Mutating an antibody Fv against a DUF2470 protein

The target was a DUF2470 domain-containing protein from Actinomycetota. Its site comprised two largely helical stretches and a loop near the C-terminus.

Target sequence: MSPSNPFSPEVVAAVTAHMNGDHPEDTLLICRALGGQPEATAARMTGLDGDGGDYAVTVDGTEHAVRVPWARPLTERAQIRAEVVRMYQESCDRLGVTPRGRH

Starting Fv: VH: QITLKESGPTLVKPTQTLTLTCTFSGFSLTTPGMGVSWIRQPPGKALEWLASIFYNDRKRNNPSLKSRLTVTKDTSKNQVVLTMTNMDPVDTATYYCARLGPVILAEGTFEIWGQGTLVTVSS VL: DIQMTQSPSSLSTSVGDRVTITCRASQDVYELLAWYQQKPGKAPKLLIYAASFLASGVASRFSGSGSGTDFTFTISSLQPEDVATYFCQQALDYPLTFGQGTKLEIK

This is the structural model for those sequences.
């Protein structure tokens, strides 16, 4: 709850905006692989705390909430970026997708 | 095939304004996360990042150069333009433009570079 | 600003040798580090991003490792075409910053 979230509302807003603006395809890939949503057609990050990220995922035209835990608890903003990078790579590995943006 | 090419003057006098154009092909600066950066390298020295401009017109300038830098884009022409005011002999360098790609794994890295253009600042 | 310090500044070794270059960041950059190769008179070429991932088309003799502040770039068996200056670059925070470079030559 509030004592367990090390990230301010401003940090949460900034991170979610960045992921949804710049990296929507990466976010979808993470939700497909690590969020257990292989049929997802869209995903957006809606929030996060020290233990994981929250996503809204579209499957067959219907949106529902999905939680993806971090590999370990996070307390600093730079750790979120590092963890999302790790989650993206793990997702590519699980789905057999080449992790580069060009090809 | 992705390519970038720098164009502009190769000789500039002190105090003049430098304008360089990066013309690229094989990608569009409209894809989410996509960006183009300017980096320079004085002869025999380290690379220095100057500025970046992204698909959504977000801009970042190296604070060490303060307000000397302006970066703009024309997505219909596949061009990014760097303007650098008040040139000085210490600004003599090869100037490169490079692509920043959209994938989070490589965020902040310069995936593909132009060939560079040497700009000499001399009286 | 995050300073990047490379070691050694220059290196001369033989074809077939294992080459190791290190890069130290002035603060934790996690895995967000890239390596570039720059041959004389040419633009840099991205070899490795996110500390250990090879860029498209890069030979498997190149590798990278490390996290936090200490990073290593390795050429498993030096080839004549690998004569170049090698740079690290942190991708965590702006201004994006580069190491001073390591000039690699063949004896």
């Amino acid at each position: 709850m509030s004592p367990s979230n090390p990230f301010s509302p401003e940090v949460v807003a900034a991170v979610t905006a960045h992921m949804n603006g710049d990296h929507p395809e990466d976010t979808l890939l993470i939700c497909r692989a690590l969020g257990g949503q292989p049929e997802a057609t869209a995903a957006r990050m809606t929030g996060l705390d020290g233990d994981g990220g929250d996503y809204a995922v579209t499957v067959d035209g219907t949106e529902h909430a999905v939680r993806v835990p971090w590999a370990r608890p996070l307390t600093e903003r730079a750790q979120i970026r590092a963890e999302v990078v790790r989650m993206y790579q793990e997702s590519c590995d699980r789905l057999g997708v080449t992790p580069r943006g060009r090809h | 095939q992705i390519t970038l090419k720098e164009s502009g003057p190769t000789l500039v006098k002190p105090t003049q304004t430098l304008t360089l154009t990066c013309t690229f092909s094989g990608f569009s600066l409209t894809t989410p996360g996509m960006g183009v950066s300017w980096i320079r390298q004085p002869p025999g020295k380290a690379l220095e990042w100057l500025a970046s401009i992204f698909y959504n017109d977000r801009k970042r300038n190296n604070p060490s150069l303060k307000s000397r830098l302006t970066v703009t884009k024309d997505t219909s022409k596949n061009q990014v333009v760097l303007t650098m005011t008040n040139m000085d002999p210490v600004d003599t360098a090869t100037y490169y433009c490079a692509r920043l790609g959209p994938v989070i794994l490589a965020e902040g890295t310069f995936e593909i570079w132009g060939q560079g253009t040497l700009v000499t600042v001399s009286s | 600003d995050i300073q990047m310090t490379q070691s050694p500044s220059s290196l001369s070794t033989s074809v077939g040798d294992r080459v190791t270059i290190t890069c130290r960041a002035s603060q934790d950059v996690y895995e967000l580090l890239a390596w570039y190769q720059q041959k004389p008179g040419k633009a840099p070429k991205l070899l490795i991003y996110a500390a250990s991932f090879l860029a498209s088309g890069v030979a498997s003799r190149f590798s990278g490792s490390g996290s936090g502040t200490d990073f290593t770039f390795t050429i498993s068996s030096l080839q004549p075409e690998d004569v170049a200056t090698y740079f690290c670059q942190q991708a965590l925070d702006y201004p994006l910053t580069f190491g001073q470079g390591t000039k690699l030559e063949i004896k």

Residues were numbered sequentially along each chain, not by an antibody scheme. All structures and binding effects were computed, and none was tested experimentally. The starting Fv served as the current lead until a variant bettered it.

Trial 1 put serine in place of light-chain Tyr49, which lay against target Arg100, and threonine in place of light-chain Leu92, whose backbone hydrogen-bonded to target Arg81. The pair was predicted to be tolerated, without gain, and was not kept. Ser49 had no stable contact, while Thr92 preserved the backbone bond. New packing by light-chain Leu32 may have offset the loss.

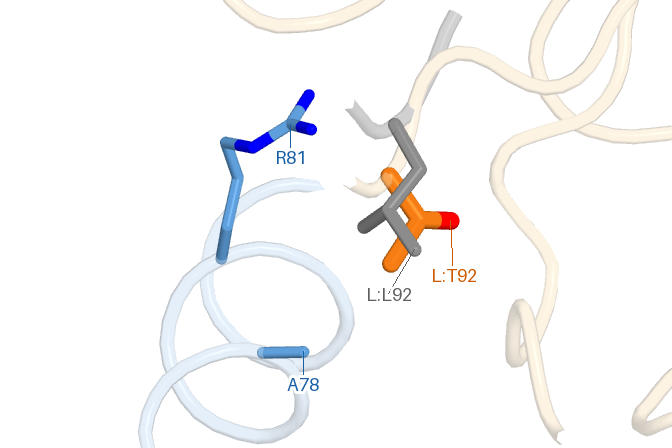
Threonine (orange) in place of light-chain Leu92 (gray), with target Ala78 and Arg81 (blue). The close-ups each come from a single predicted structure, whose polar contacts are dashed; the discussion ignores those that don't recur across predictions.

Trial 2 put threonine in place of heavy-chain Gly33, which grazed target Asp22, and asparagine in place of heavy-chain Ile104, which reached from CDR-H3 to target Met19, His23, Asp26, Val84 and Tyr88. Predicted affinity fell sharply. No reliable pose emerged; a polar amide may have suited that partly hydrophobic pocket poorly, though Thr33 could also have been responsible.

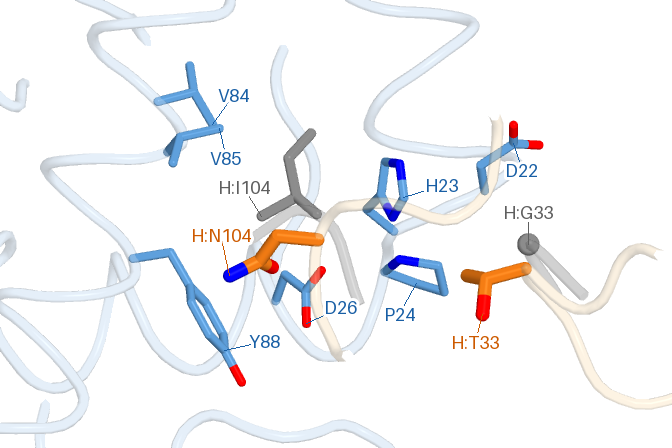
Heavy-chain Asn104 and Thr33, overlaid on the earlier pose, with target Asp22, Val84 and Tyr88.

Trial 3 put arginine in place of both heavy-chain Tyr55, which hydrogen-bonded to target Gly21 and Asp22, and heavy-chain Glu107, which bonded to target His18 and His23 and formed a salt bridge with Arg81. The calculation disfavored this variant. The pose shifted, and although Arg55 paired with target Asp22, Arg107 sat near target Arg81, suggesting charge repulsion.

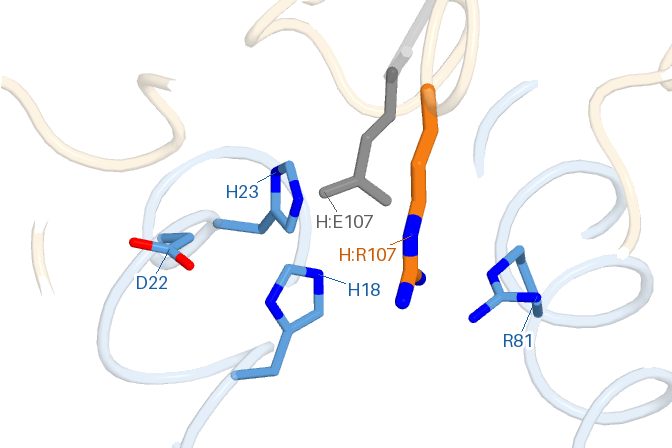
Arginine in place of heavy-chain Glu107, with target His18, His23 and Arg81.

Trial 4 put phenylalanine in place of heavy-chain Val103, which touched target Tyr88, and methionine in place of heavy-chain Ile104 in the pocket. Predicted affinity rose, and this became the current lead. Phe103 rested against target Arg100 and Gly101, while Met104 kept the pocket packing and added target Val85, losing a backbone bond to Asp26. The broad ring, the flexible methionine or both probably improved the fit.

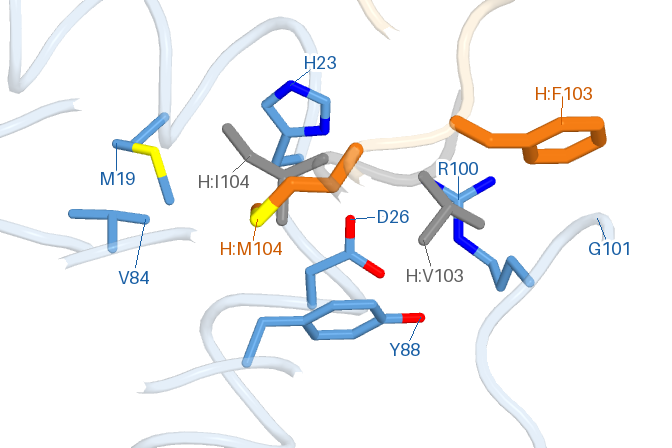
Heavy-chain Phe103 and Met104, with target His23, Val84, Tyr88, Arg100 and Gly101.

Trial 5 put serine in place of heavy-chain Glu107, the partner of target His18, His23 and Arg81, and threonine in place of light-chain Ala91, whose backbone bonded to that arginine. By the model, binding was far less likely. Both new residues still hydrogen-bonded to target Arg81, but the salt bridge and histidine bonds were gone, plausibly because serine is short and uncharged.

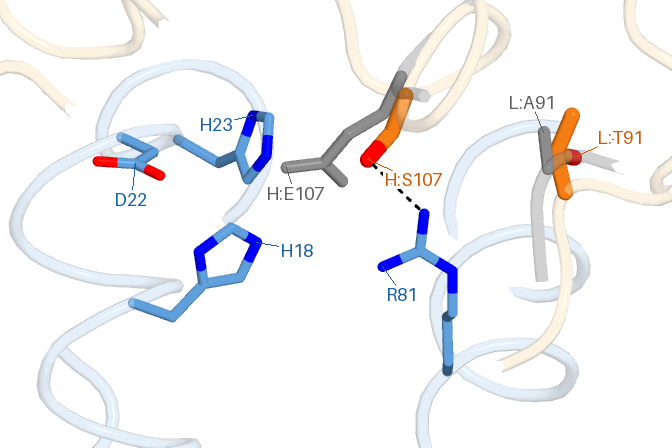
Heavy-chain Ser107 and light-chain Thr91, with target His18, His23 and Arg81.

Trial 6 put valine in place of light-chain Leu32, which contacted target Arg81 and Val85, and phenylalanine in place of light-chain Leu92, which met target Ala78 and Arg81. The mutations were predicted to be severely damaging. The complex could not be placed confidently, so lost reach at 32 and crowding at 92 remained conjectures.

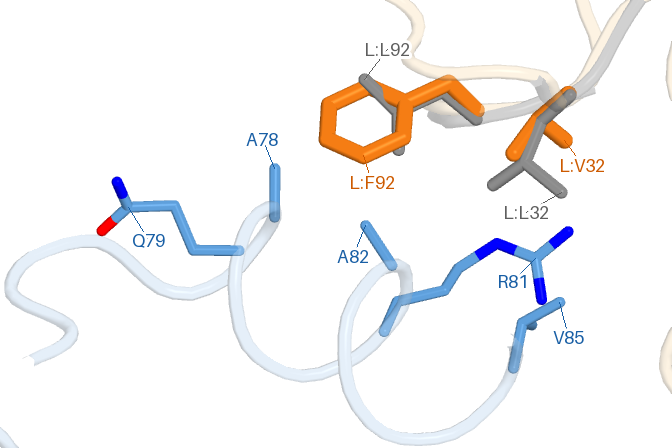
Light-chain Val32 and Phe92, overlaid on the earlier pose, with target Ala78, Arg81 and Val85.

Trial 7 put tyrosine in place of heavy-chain Pro32, which brushed target Gly21, and isoleucine in place of light-chain Tyr30, which leaned on target Ala82. The calculation strongly disfavored the pair. With the pose uncertain, contacts offered no explanation.

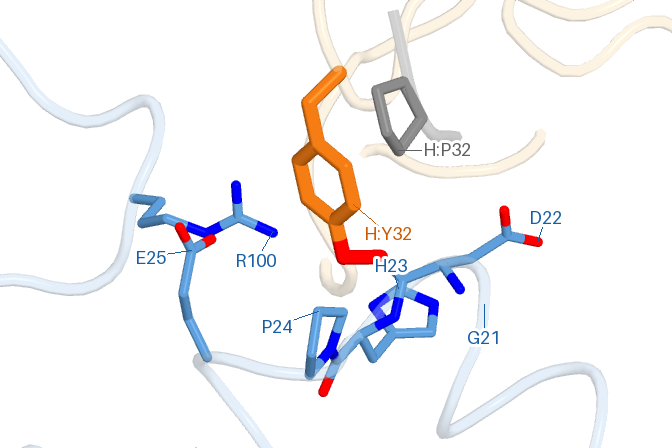
Tyrosine in place of heavy-chain Pro32, with target Gly21, Asp22 and Pro24.

Trial 8 put isoleucine in place of heavy-chain Met104 in the pocket, and aspartate in place of heavy-chain Glu107, beside the target histidines and Arg81. Predicted affinity fell steeply. Ile104 lacked the contacts with target Val84 and Val85, while Asp107 kept the hydrogen bonds and salt bridge but stopped packing against target Arg81. Looser packing may have contributed, and retaining the charge was not enough.

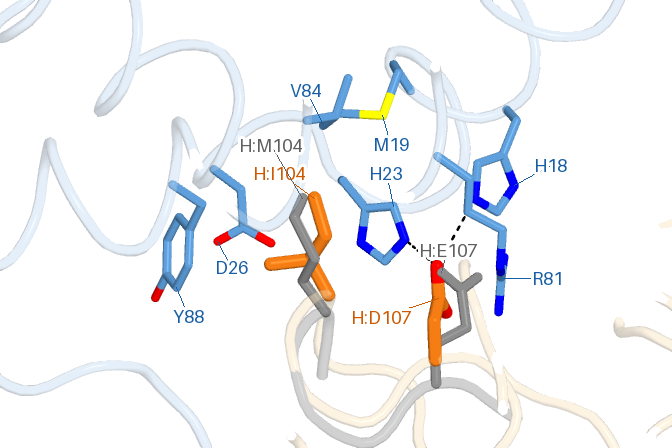
Heavy-chain Ile104 and Asp107, with target His18, His23, Arg81 and Val84.

Trial 9 put alanine in place of heavy-chain Phe103, which covered target Arg100 and Gly101, and isoleucine in place of the pocket residue, heavy-chain Met104. The variant was less likely to bind, by the model. Contacts with target Gly101 and Val85 disappeared, apparently outweighing regained polar contacts, including a salt bridge from heavy-chain Arg58 to target Asp22.

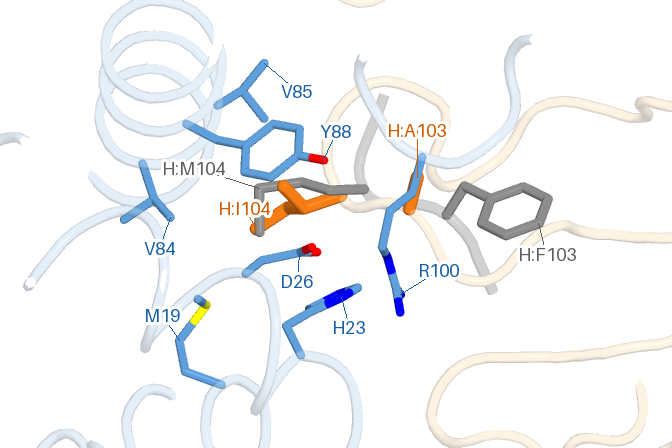
Heavy-chain Ala103 and Ile104, with target Val85, Tyr88 and Arg100.

Trial 10 put arginine in place of heavy-chain Pro102, which skimmed target His23, and asparagine in place of light-chain Phe53, which lay against target Arg102. The pair was predicted to be advantageous and joined the current lead. Asn53 hydrogen-bonded to target Arg102, and light-chain Glu31 gained a bond to target Gln89. These polar contacts may have supplied the benefit, since the new heavy-chain arginine sat near the like charge of target Arg100, but neither mutation was tested alone.

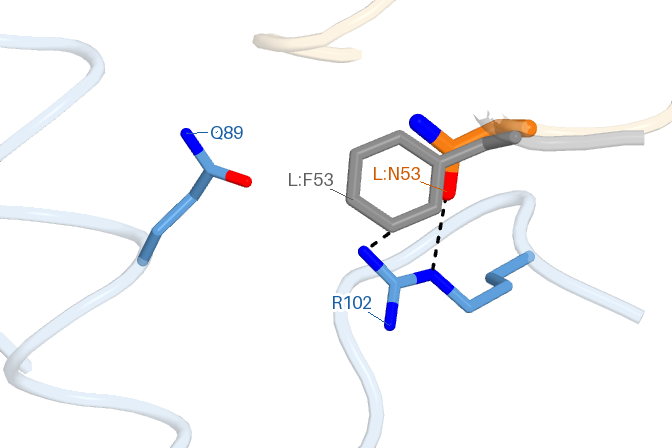
Asparagine in place of light-chain Phe53, with target Gln89 and Arg102.

Trial 11 put glutamate in place of heavy-chain Arg60, near target Arg77, and lysine in place of light-chain Glu31, which bonded to target Gln89. Predicted affinity held about level, and the current lead stayed. Glu60 made no lasting contact and Lys31 only grazed target Gln89, which bonded to light-chain Tyr30 instead. Reduced repulsion and new contacts perhaps balanced the lost bonds.

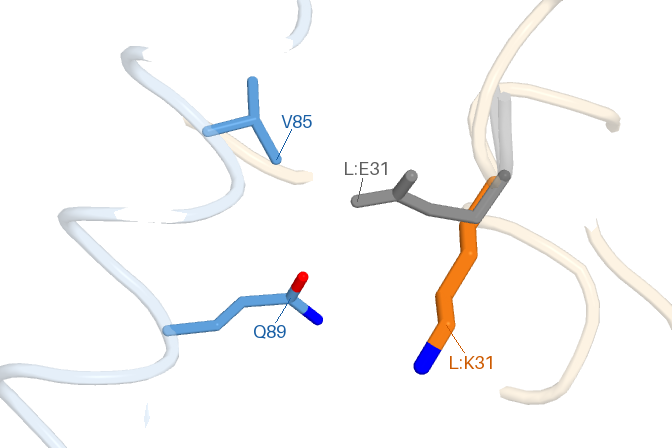
Lysine in place of light-chain Glu31, with target Val85 and Gln89.

Trial 12 put serine in place of heavy-chain Phe103, on target Arg100 and Gly101, and isoleucine in place of heavy-chain Met104 in the pocket. The calculation disfavored the change. In a shifted pose, Ser103 touched target Tyr88 and bonded to the Arg100 backbone, while Ile104 contacted the whole pocket, including target Val85. These contacts did not explain the decline, and they argued against that valine alone accounting for earlier results.

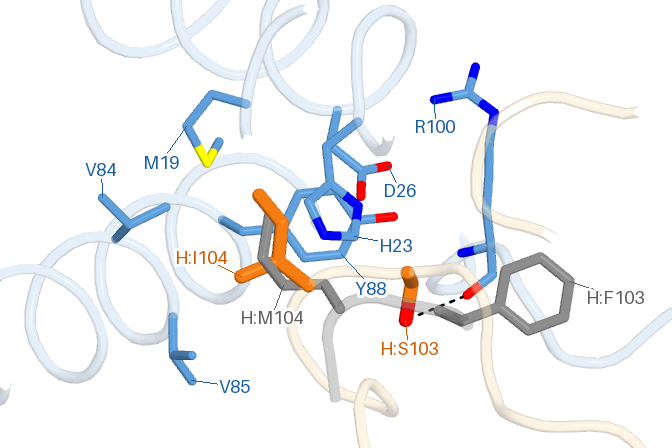
Heavy-chain Ser103 and Ile104, with target Asp26, Val85, Tyr88 and Arg100.

Trial 13 put glutamate in place of heavy-chain Phe103, on the target's C-terminal loop, and serine in place of heavy-chain Glu107, which engaged target His18, His23 and Arg81. Binding became much less likely, by the model. Glu103 formed a salt bridge with target Arg100, but this seemingly could not repay the histidine bonds and salt bridge that Ser107 again gave up.

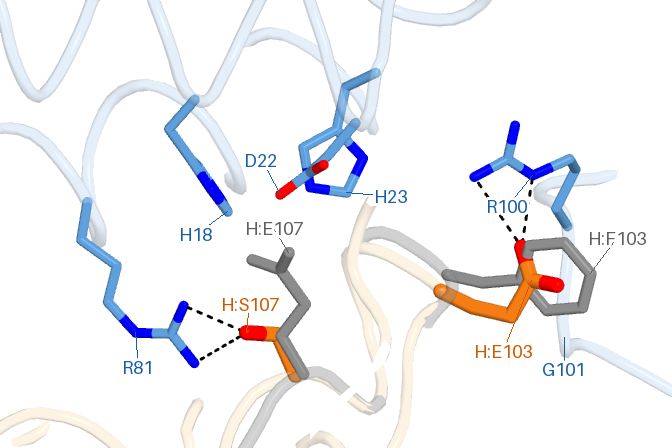
Heavy-chain Glu103 and Ser107, with target His18, His23, Arg81 and Arg100.

Trial 14 put serine in place of heavy-chain Arg102, near target Arg100, and valine in place of light-chain Leu32, against target Arg81 and Val85. This was predicted to be damaging. Ser102 merely brushed target His23, Val32 scarcely reached target Arg81, and light-chain Leu92 lost its backbone bond to that arginine. The weaker hold there probably outweighed any relief of repulsion.

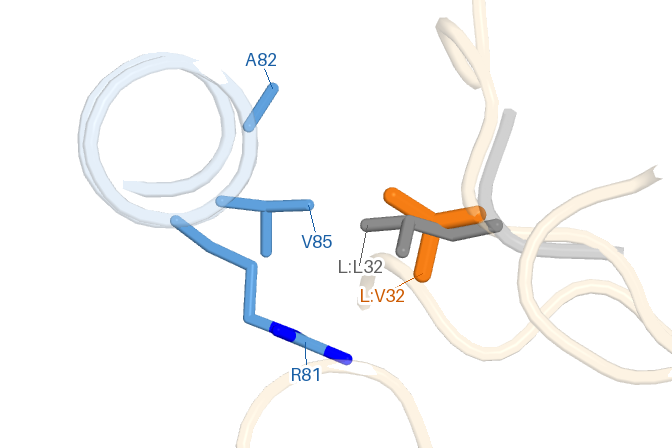
Valine in place of light-chain Leu32, with target Arg81, Ala82 and Val85.

Trial 15 put glutamine in place of heavy-chain Arg102, beside target Arg100, and glycine in place of light-chain Leu92, which touched target Ala78 and bonded to Arg81. Predicted affinity fell a long way. No dependable pose was found, and loosening of CDR-L3 by glycine was only one possible cause.

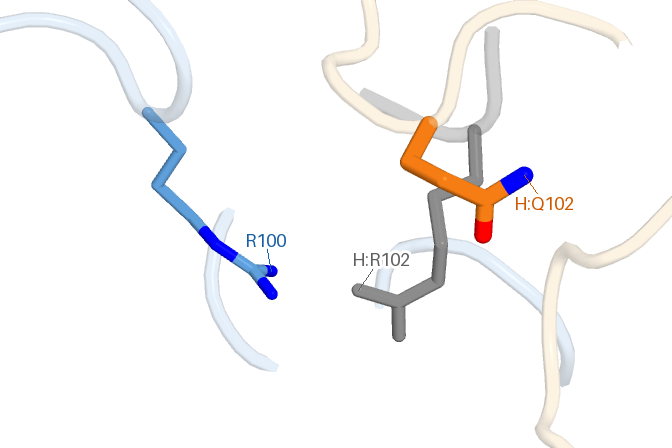
Glutamine in place of heavy-chain Arg102, overlaid on the earlier pose, with target Arg100.

Trial 16 put glycine in place of both light-chain Leu32, on target Arg81 and Val85, and light-chain Tyr49, a framework residue by then bonded to the backbone of target Gly101. The calculation heavily disfavored the result. Neither glycine held a contact, suggesting that one or both side chains had provided real support.

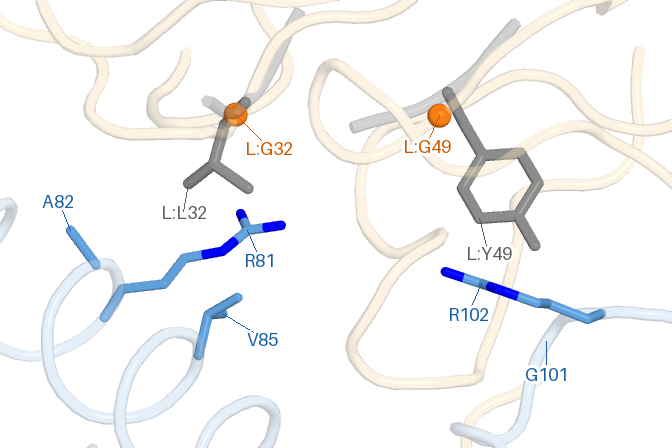
Light-chain Gly32 and Gly49, with target Arg81, Val85 and Gly101.

Trial 17 put valine in place of heavy-chain Arg58, near target Arg77, and asparagine in place of light-chain Leu92, the neighbor of target Ala78 and Arg81. The pair was predicted to be highly damaging. Val58 made no stable contact, and Asn92 only skimmed the target. The backbone bond from 92 and the packing from light-chain Leu32 both left target Arg81, a likely source of the loss.

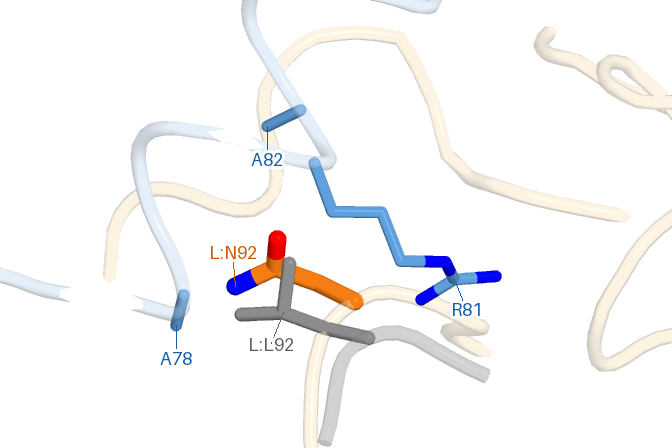
Asparagine in place of light-chain Leu92, with target Ala78, Arg81 and Ala82.

Trial 18 put tyrosine in place of both heavy-chain Glu107 and light-chain Leu32, which each contacted target Arg81. The variant was far less likely to bind, by the model. Its pose was unresolved; the rings may have crowded that arginine while depriving it of an acidic partner.

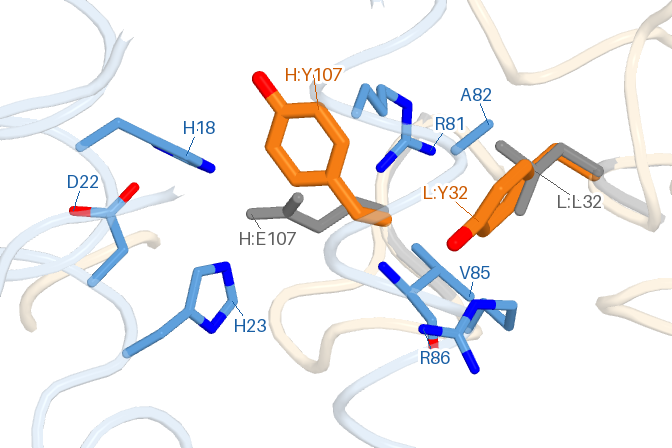
Heavy-chain Tyr107 and light-chain Tyr32, overlaid on the earlier pose, with target His18, Arg81 and Val85.

The best design came from trial 10, with predicted affinity far above the start and a confidently modeled interface. It carried heavy-chain Arg102, Phe103 and Met104, together with light-chain Asn53.

Final Fv: VH: QITLKESGPTLVKPTQTLTLTCTFSGFSLTTPGMGVSWIRQPPGKALEWLASIFYNDRKRNNPSLKSRLTVTKDTSKNQVVLTMTNMDPVDTATYYCARLGRFMLAEGTFEIWGQGTLVTVSS VL: DIQMTQSPSSLSTSVGDRVTITCRASQDVYELLAWYQQKPGKAPKLLIYAASNLASGVASRFSGSGSGTDFTFTISSLQPEDVATYFCQQALDYPLTFGQGTKLEIK

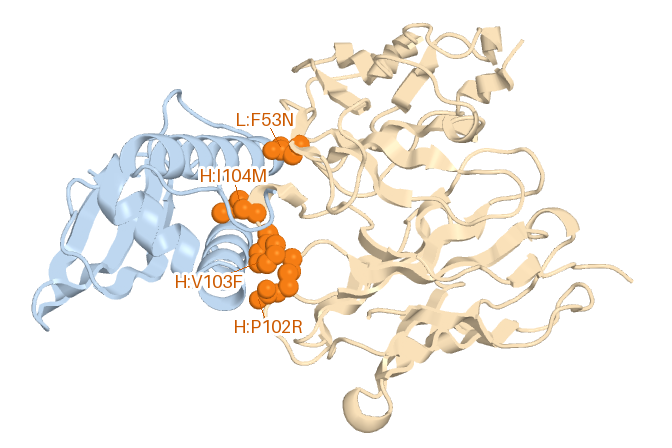
The final complex, with the target pale blue, the binder pale orange and the mutated side chains as orange spheres.

The predictions favored an interface centered on CDR-H3. Glutamate at heavy-chain 107 joined target His18, His23 and Arg81, methionine at heavy-chain 104 filled the pocket by target Val84 and Tyr88, and phenylalanine at heavy-chain 103 covered target Arg100 and Gly101. The last two were supported only as a pair. Leucines at light-chain 32 and 92 supplied nonpolar packing along the helix bearing target Arg81, while the backbones of light-chain 91 and 92 bonded to that arginine. Polar asparagine at light-chain 53, facing target Arg102, was favored alongside heavy-chain Arg102, whose role remained unclear.

The predictions disfavored variants that shortened, neutralized or reversed the charge of heavy-chain Glu107, placed asparagine in the pocket, replaced light-chain Leu32, or put glycine, asparagine or phenylalanine at light-chain 92, where threonine had been tolerated. Because mutations came in pairs, each single-position preference was an inference. Overall, the calculations favored preserving the packing and bonds around target Arg81 over adding salt bridges at the edge of the site.